# Mutations in a minibinder against a Gordonia bronchialis MFS transporter

The site on this MFS transporter from Gordonia bronchialis is largely helical and strongly polar. Arginines lie alongside an aspartate, an asparagine, small hydroxyl-bearing residues and a tyrosine. A binder that covers such groups displaces their water and must offer suitable partners in return, with little hydrophobic surface to draw on. All structures and binding outcomes here come from computational prediction, not measurement.

Target sequence: MIFEPEPDDGPVEVSATYRVAEERHDEFLDAMAAVARSRRRTGARNWRLYRSGDEPDRFVEQFIVSSWSEYRRQHRDRWTSYDHDNVARVLAMTGSGEPDEEHLFTTDVR

Starting binder sequence: MDYLEFLYRTSAAVQSGDKEAAKELILAQGIPASMVDSFLEELREVLEKTDLSDPASIEAARRSINEIHAKYDILAEEAAQ

The two are predicted to dock like this:
């Protein structure tokens, strides 16, 4: 995190990127269903999974949490070992071992 | 709550017959209130064959509990639709 958001800053759009070899796409999509349920149970709304048209093995999940403090509290306090294992299963298919996450906050234009 | 803490505390609650403590721990895992009793029954079956002094037994219990949790996760989603 390059800058430190204030606790009530939000909404936060969270974006996580995964690169998955073609032969594992079906398995990855099944595993992502469990991750989506974990995200929604812990406060995420508007959860979606995208596949890149430019890089066909790249997938991006995106979701919104109401505030920065809510996102941090829900991950720290409400994620169980089951939730962590769901994400670990997805990460095992990517070859990187670590999530590639971005945390995006609205910014004014003009 | 990490898995080891959940396992030890739930096992202790079950052994002492403290059903309210066990239900509270299960609710903290995200299991809906309406499904807590059935989850507890399946969990008791796993706990009965788990040797808490054996790391391999603890890991086997983790896999079994995650399978149970996945079943209830799906059931809860279906009930919400």

The starting minibinder has 81 residues and no reliably predicted position on the target. Each variant is built from and compared with the working design, the best one up to that point. Residues belong to the binder unless marked as the target's.

## Variant 1: R63Q

Once R63Q is made, the binder is predicted to grip the target far more tightly than the starting design does. The complex now has a well-defined arrangement, yet Q63, in helix 4, makes no lasting contact with the target. Removing a positive charge may ease the approach to an arginine-rich surface, but direct contacts do not explain the gain. This variant becomes the working design.

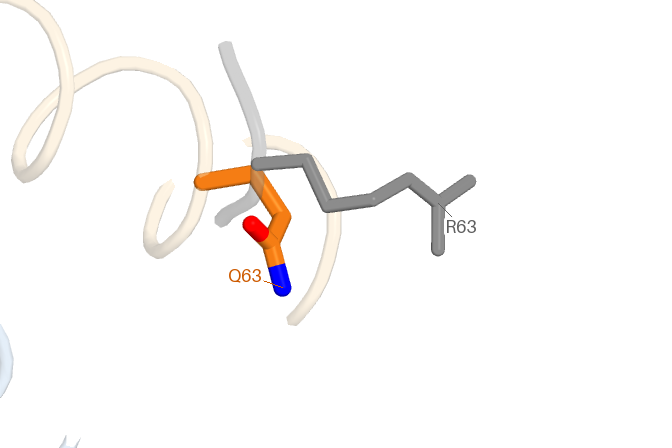
R63Q, with the old side chain in gray and the new in orange; target residues, blue in other close-ups, are too distant to be drawn. Here and below, any dashes link polar atoms that lie close in one sampled model; the text goes by what most predictions agree on, which may be fewer bonds.

## Variant 2: M1Q/R62Y

Taken as a pair, M1Q/R62Y appears to disfavor predicted binding strongly. In the working design, the backbone of M1 at the N-terminus hydrogen-bonds to the backbone of target D77 and W79. R62, in helix 4, lies against target S81, hydrogen-bonds to it and forms a salt bridge with target D85. The variant cannot be placed reliably. Tyrosine cannot supply that salt bridge, a plausible cause, although the mutations are not separated.

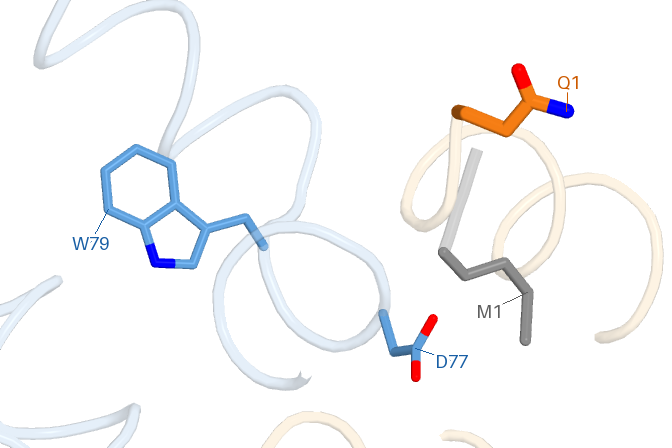
M1Q, overlaid on the earlier pose, with target D77 and W79.

## Variant 3: G30M

With G30M in place, modelled binding is much weaker than for the working design. G30 sits in a loop and only grazes target R41, and with methionine there, no dependable complex emerges. The loop may need the backbone freedom of glycine, or it may lack room for a long side chain.

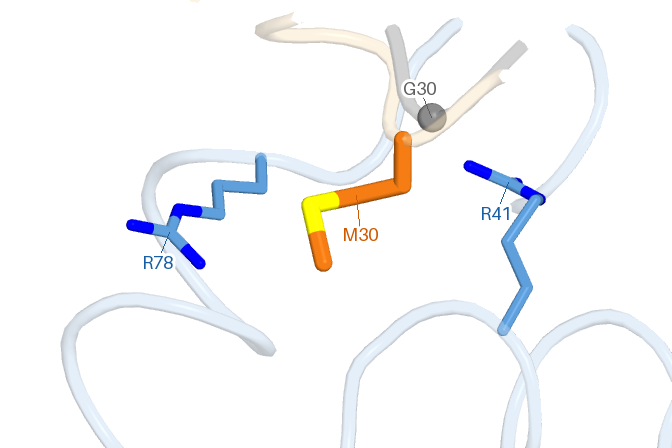
G30M with target R41 and R78.

## Variant 4: D2T/R62Y

The binder bearing D2T/R62Y is expected to stick to the target far worse than the working design. D2, in the N-terminal loop, has no persistent target contact, whereas R62 engages target S81 and D85. The binding mode becomes uncertain. R62Y is shared with variant 2, which points toward the loss of arginine without isolating it.

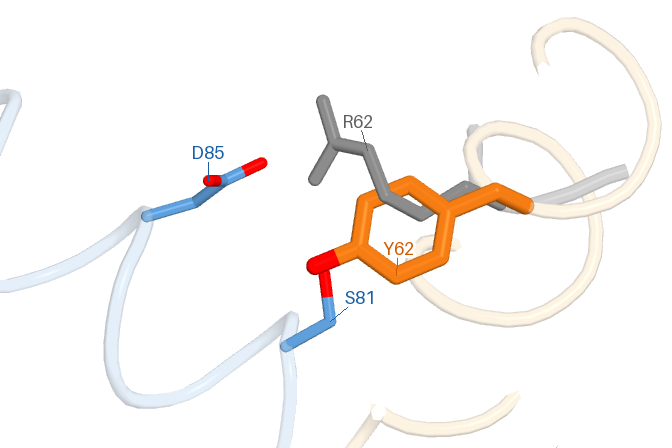
R62Y, overlaid on the earlier pose, with target S81 and D85.

## Variant 5: R62N/D73L

Once R62N/D73L is made, the predicted grip is far looser than that of the working design. D73, further along helix 4, rests against target R37 and forms a salt bridge with target R41. The mutations thus remove the charged partners of both target D85 and target R41, and the variant has no clear placement. Either loss could be responsible.

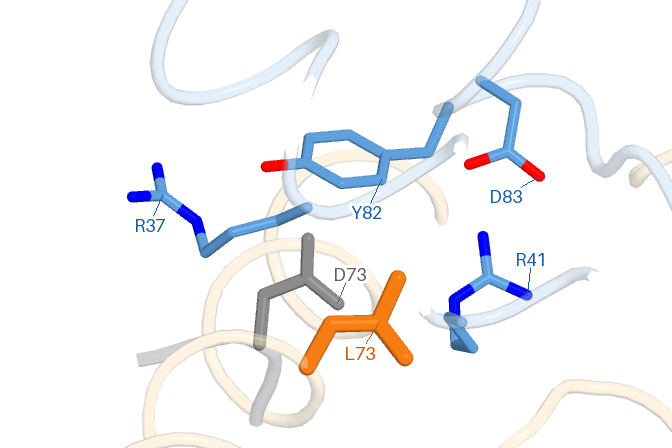
D73L, overlaid on the earlier pose, with target R37, R41, Y82 and D83.

## Variant 6: M1F/Q29A

Taken together, M1F/Q29A appears highly unfavorable to computed binding. Q29, in helix 2, lies against target T80 and hydrogen-bonds through its backbone to target R41, while M1 pairs with the target backbone. No convincing complex remains. Alanine may give up the packing, or phenylalanine may crowd the terminus. The working design still carries only R63Q.

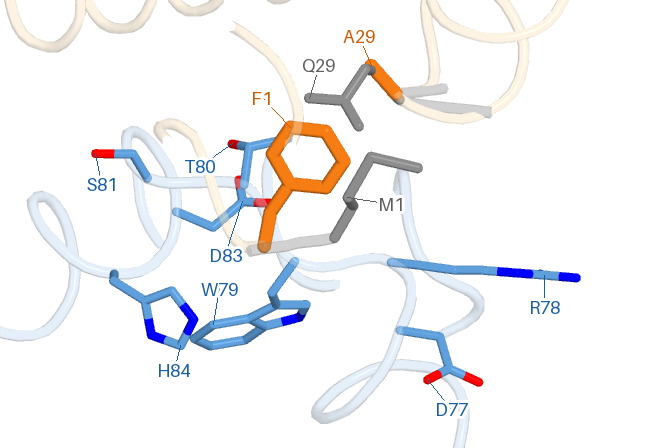
M1F/Q29A, overlaid on the earlier pose, with target D77, R78, W79, T80, S81, D83 and H84.

## Variant 7: M1Q/Q29E

With M1Q/Q29E in place, predicted binding is about the same as for the working design. The binder nevertheless shifts. Q1 rests on target H84 in place of the former backbone pairing, and E29 hydrogen-bonds to target S81 and the backbone of target Y82. Y3 gains packing against target Y82 and D85, and N66 gains a hydrogen bond to target R89, while R62 and N66 leave target S81. Gains and losses seem to cancel, and the pair is not kept.

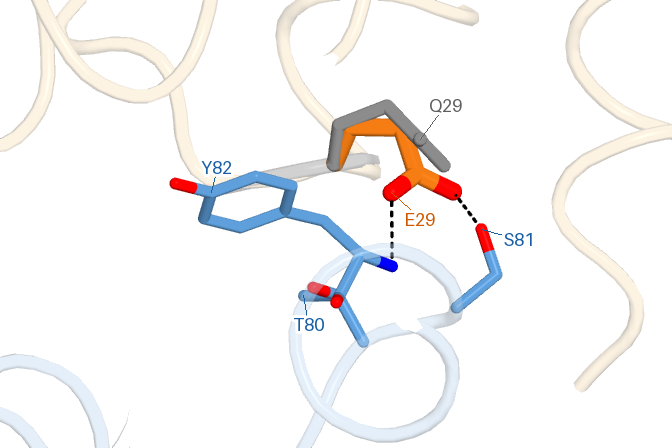
Q29E with target T80, S81 and Y82, the old binder overlaid on the new pose.

## Variant 8: Y3L/N66E

The binder bearing Y3L/N66E is predicted to adhere far less well than the working design. Y3, in helix 1, lies against target S81. N66, in helix 4, contacts target S81 and Y82 and hydrogen-bonds to target D85 and the target Y82 backbone. The variant lacks a reliable pose. Glutamate could be repelled by target D85, and losing the Y3 ring may also matter.

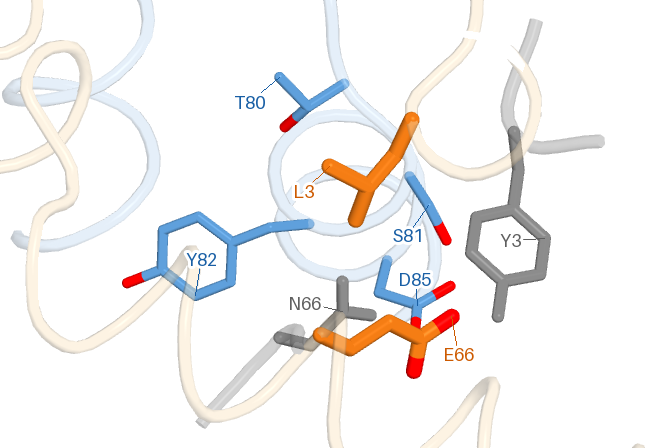
Y3L/N66E, overlaid on the earlier pose, with target T80, S81, Y82 and D85.

## Variant 9: N66A/H69Y

Once N66A/H69Y is made, the binder is expected to hold the target much more loosely than the working design does. Both original helix 4 residues lie against target Y82, and their replacement leaves the complex poorly defined. Alanine cannot make the side-chain hydrogen bonds of asparagine, and tyrosine may be too large for the space H69 occupies. Their separate effects are unknown.

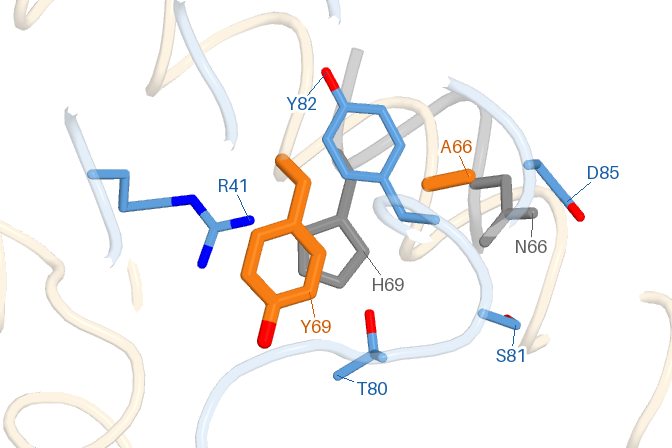
N66A/H69Y with target R41, T80, S81, Y82 and D85.

## Variant 10: Q29E

Taken on its own, Q29E appears to disfavor predicted binding. E29 stays against target T80 but loses the backbone hydrogen bond to target R41 and forms none of the bonds it makes in variant 7. E77 gains a salt bridge with target R40, while M1 loses its pairing with target D77 and W79, and R62 its hydrogen bond to target S81. Glutamate here seems to disturb the existing arrangement without finding polar partners, and the variant is set aside.

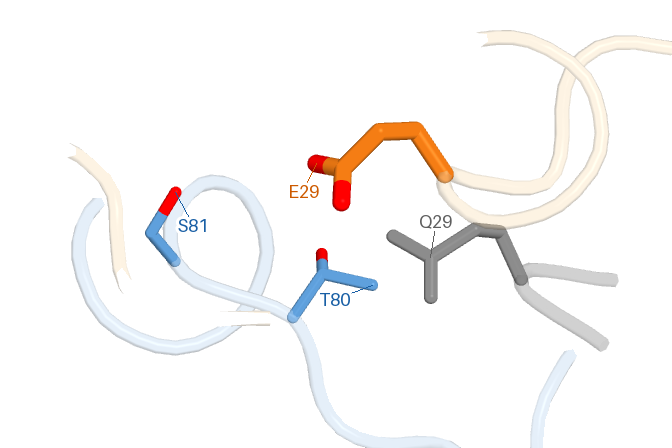
Q29E with target T80 and S81.

## Variant 11: D2T/Q29E

With D2T/Q29E in place, modelled binding is stronger than for the working design. The binder shifts, and E29 now hydrogen-bonds to target T80 and S81 and to the backbone of target S81 and Y82. Hydroxyls and free backbone amides at the start of a helix suit a carboxylate well. Y3 gains packing against target Y82 and D85, and the A70 backbone bonds to target Y82. The M1 backbone pairing and the R62 bond to target S81 are lost.

T2 only brushes target S81, yet it is the sole difference from variant 10. D2T therefore helps when E29 is present, perhaps because removing a negative charge lets the glutamate settle. Both mutations join R63Q in the working design.

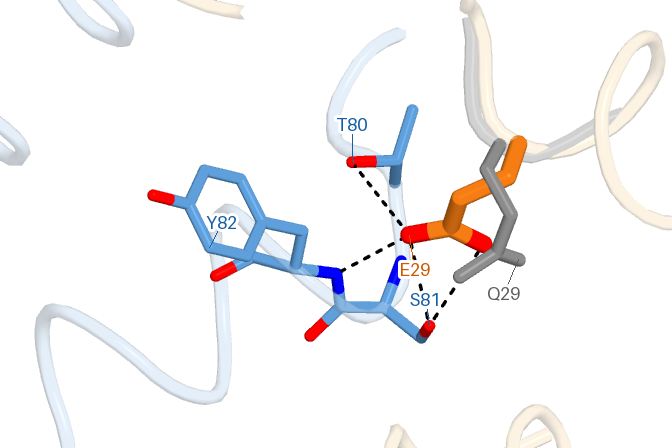
Q29E with target T80, S81 and Y82, the old binder overlaid on the new pose.

## Variant 12: F6Y/I74L

The binder bearing F6Y/I74L is computed to stick far worse than the new working design. F6, in helix 1, lightly contacts target S81, and I74, in helix 4, lies against target R37. Although both mutations are conservative, no trustworthy placement survives. An added hydroxyl or altered branching may upset close packing, but the contacts do not settle the cause.

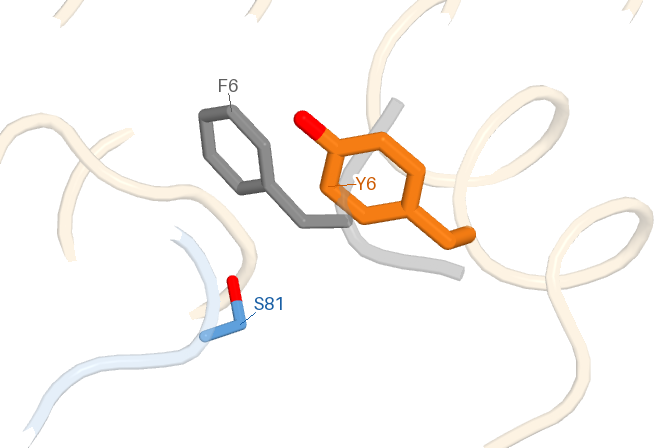
F6Y, overlaid on the earlier pose, with target S81.

## Variant 13: G30M

Once G30M is made in the current working design, the predicted grip is far looser. G30 now skims target T80, and methionine again leaves the binding mode unresolved. The same result in both backgrounds supports a need for a small or flexible residue in this loop.

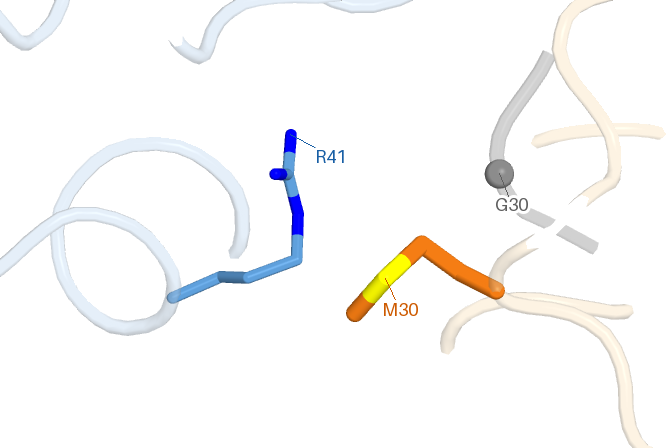
G30M, overlaid on the earlier pose, with target R41.

## Variant 14: E77T

Taken alone, E77T appears to weigh heavily against modelled binding. E77, in helix 4, lies along target R37 and forms a salt bridge with target R40, whereas the threonine variant has no assured position. Threonine is short, uncharged and less suited to helices, so lost reach and charge pairing are likely causes, possibly with a less stable helix.

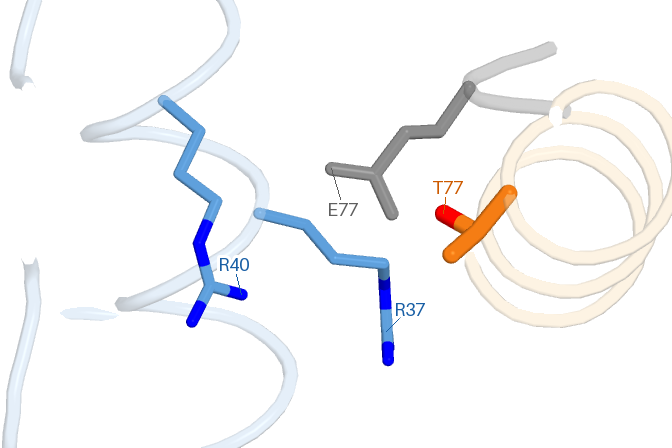
E77T with target R37 and R40.

## Variant 15: R62I/E77K

With R62I/E77K in place, expected binding is much weaker than for the working design. Isoleucine cannot keep the R62 salt bridge with target D85, and lysine brings positive charge toward target R37 and R40. No credible complex is found. Since replacing E77 alone is already very costly, this variant says little about R62I itself.

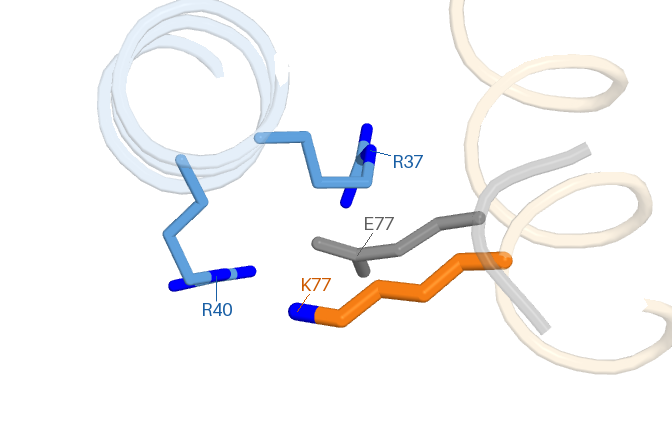
E77K, overlaid on the earlier pose, with target R37 and R40.

## Variant 16: M1Q/L43A

The binder bearing M1Q/L43A is predicted to stick to the target better than the working design. Residue 1 only grazes target S81 before and after, and residue 43, in helix 3, has no sustained target contact in either form. New hydrogen bonds appear elsewhere, from the E29 backbone to target T80 and from N66 to target N86. A small adjustment of the fold may be responsible, though neither mutation can be credited alone. Both are kept.

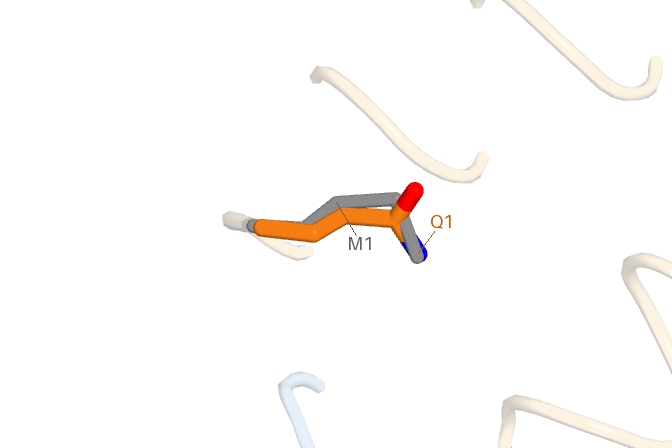
M1Q, with no target residue near enough to be drawn.

## The design carrying M1Q/D2T/Q29E/L43A/R63Q

Variant 16 is the best design overall, with a confidently modelled interface and far better predicted binding than the starting design.

Final binder sequence: QTYLEFLYRTSAAVQSGDKEAAKELILAEGIPASMVDSFLEEAREVLEKTDLSDPASIEAARQSINEIHAKYDILAEEAAQ

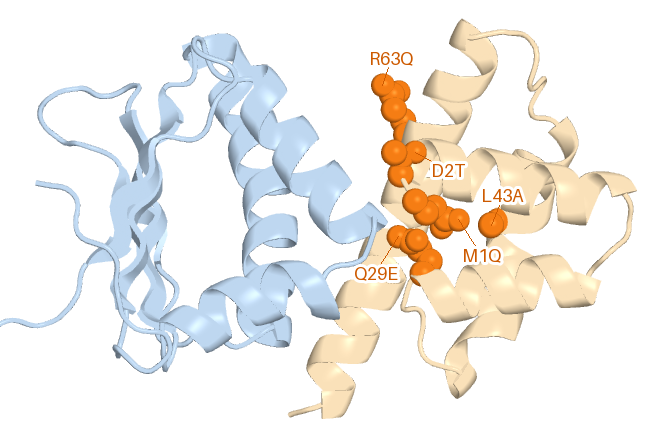
The final complex, with the target in pale blue, the binder in pale orange and side chains that differ from the start as orange spheres.

## What the target wants from a binder

The predictions favor a helix whose polar groups complement the site. Acidic D73 and E77 pair with target R37 and R40, respectively, and I74 lies against target R37. Basic R62 pairs with target D85, and the neutral amide of N66 bonds to target N86 and R89. The rings of Y3 and H69 lie against target Y82. Of these binder positions, only 77 is tested alone.

The predictions also favor a carboxylate at position 29 facing target T80, S81 and Y82, but only in the right context: Q29E is unfavorable alone, neutral with M1Q and favorable with D2T. Away from direct contact, they prefer glutamine to arginine at position 63. They argue against a bulky residue such as methionine at position 30 and against losing the glutamate at position 77. Less certainly, because the evidence comes from paired mutations, they also disfavor replacing R62, N66 or D73, or reshaping the packing residues at positions 3, 6, 69 and 74.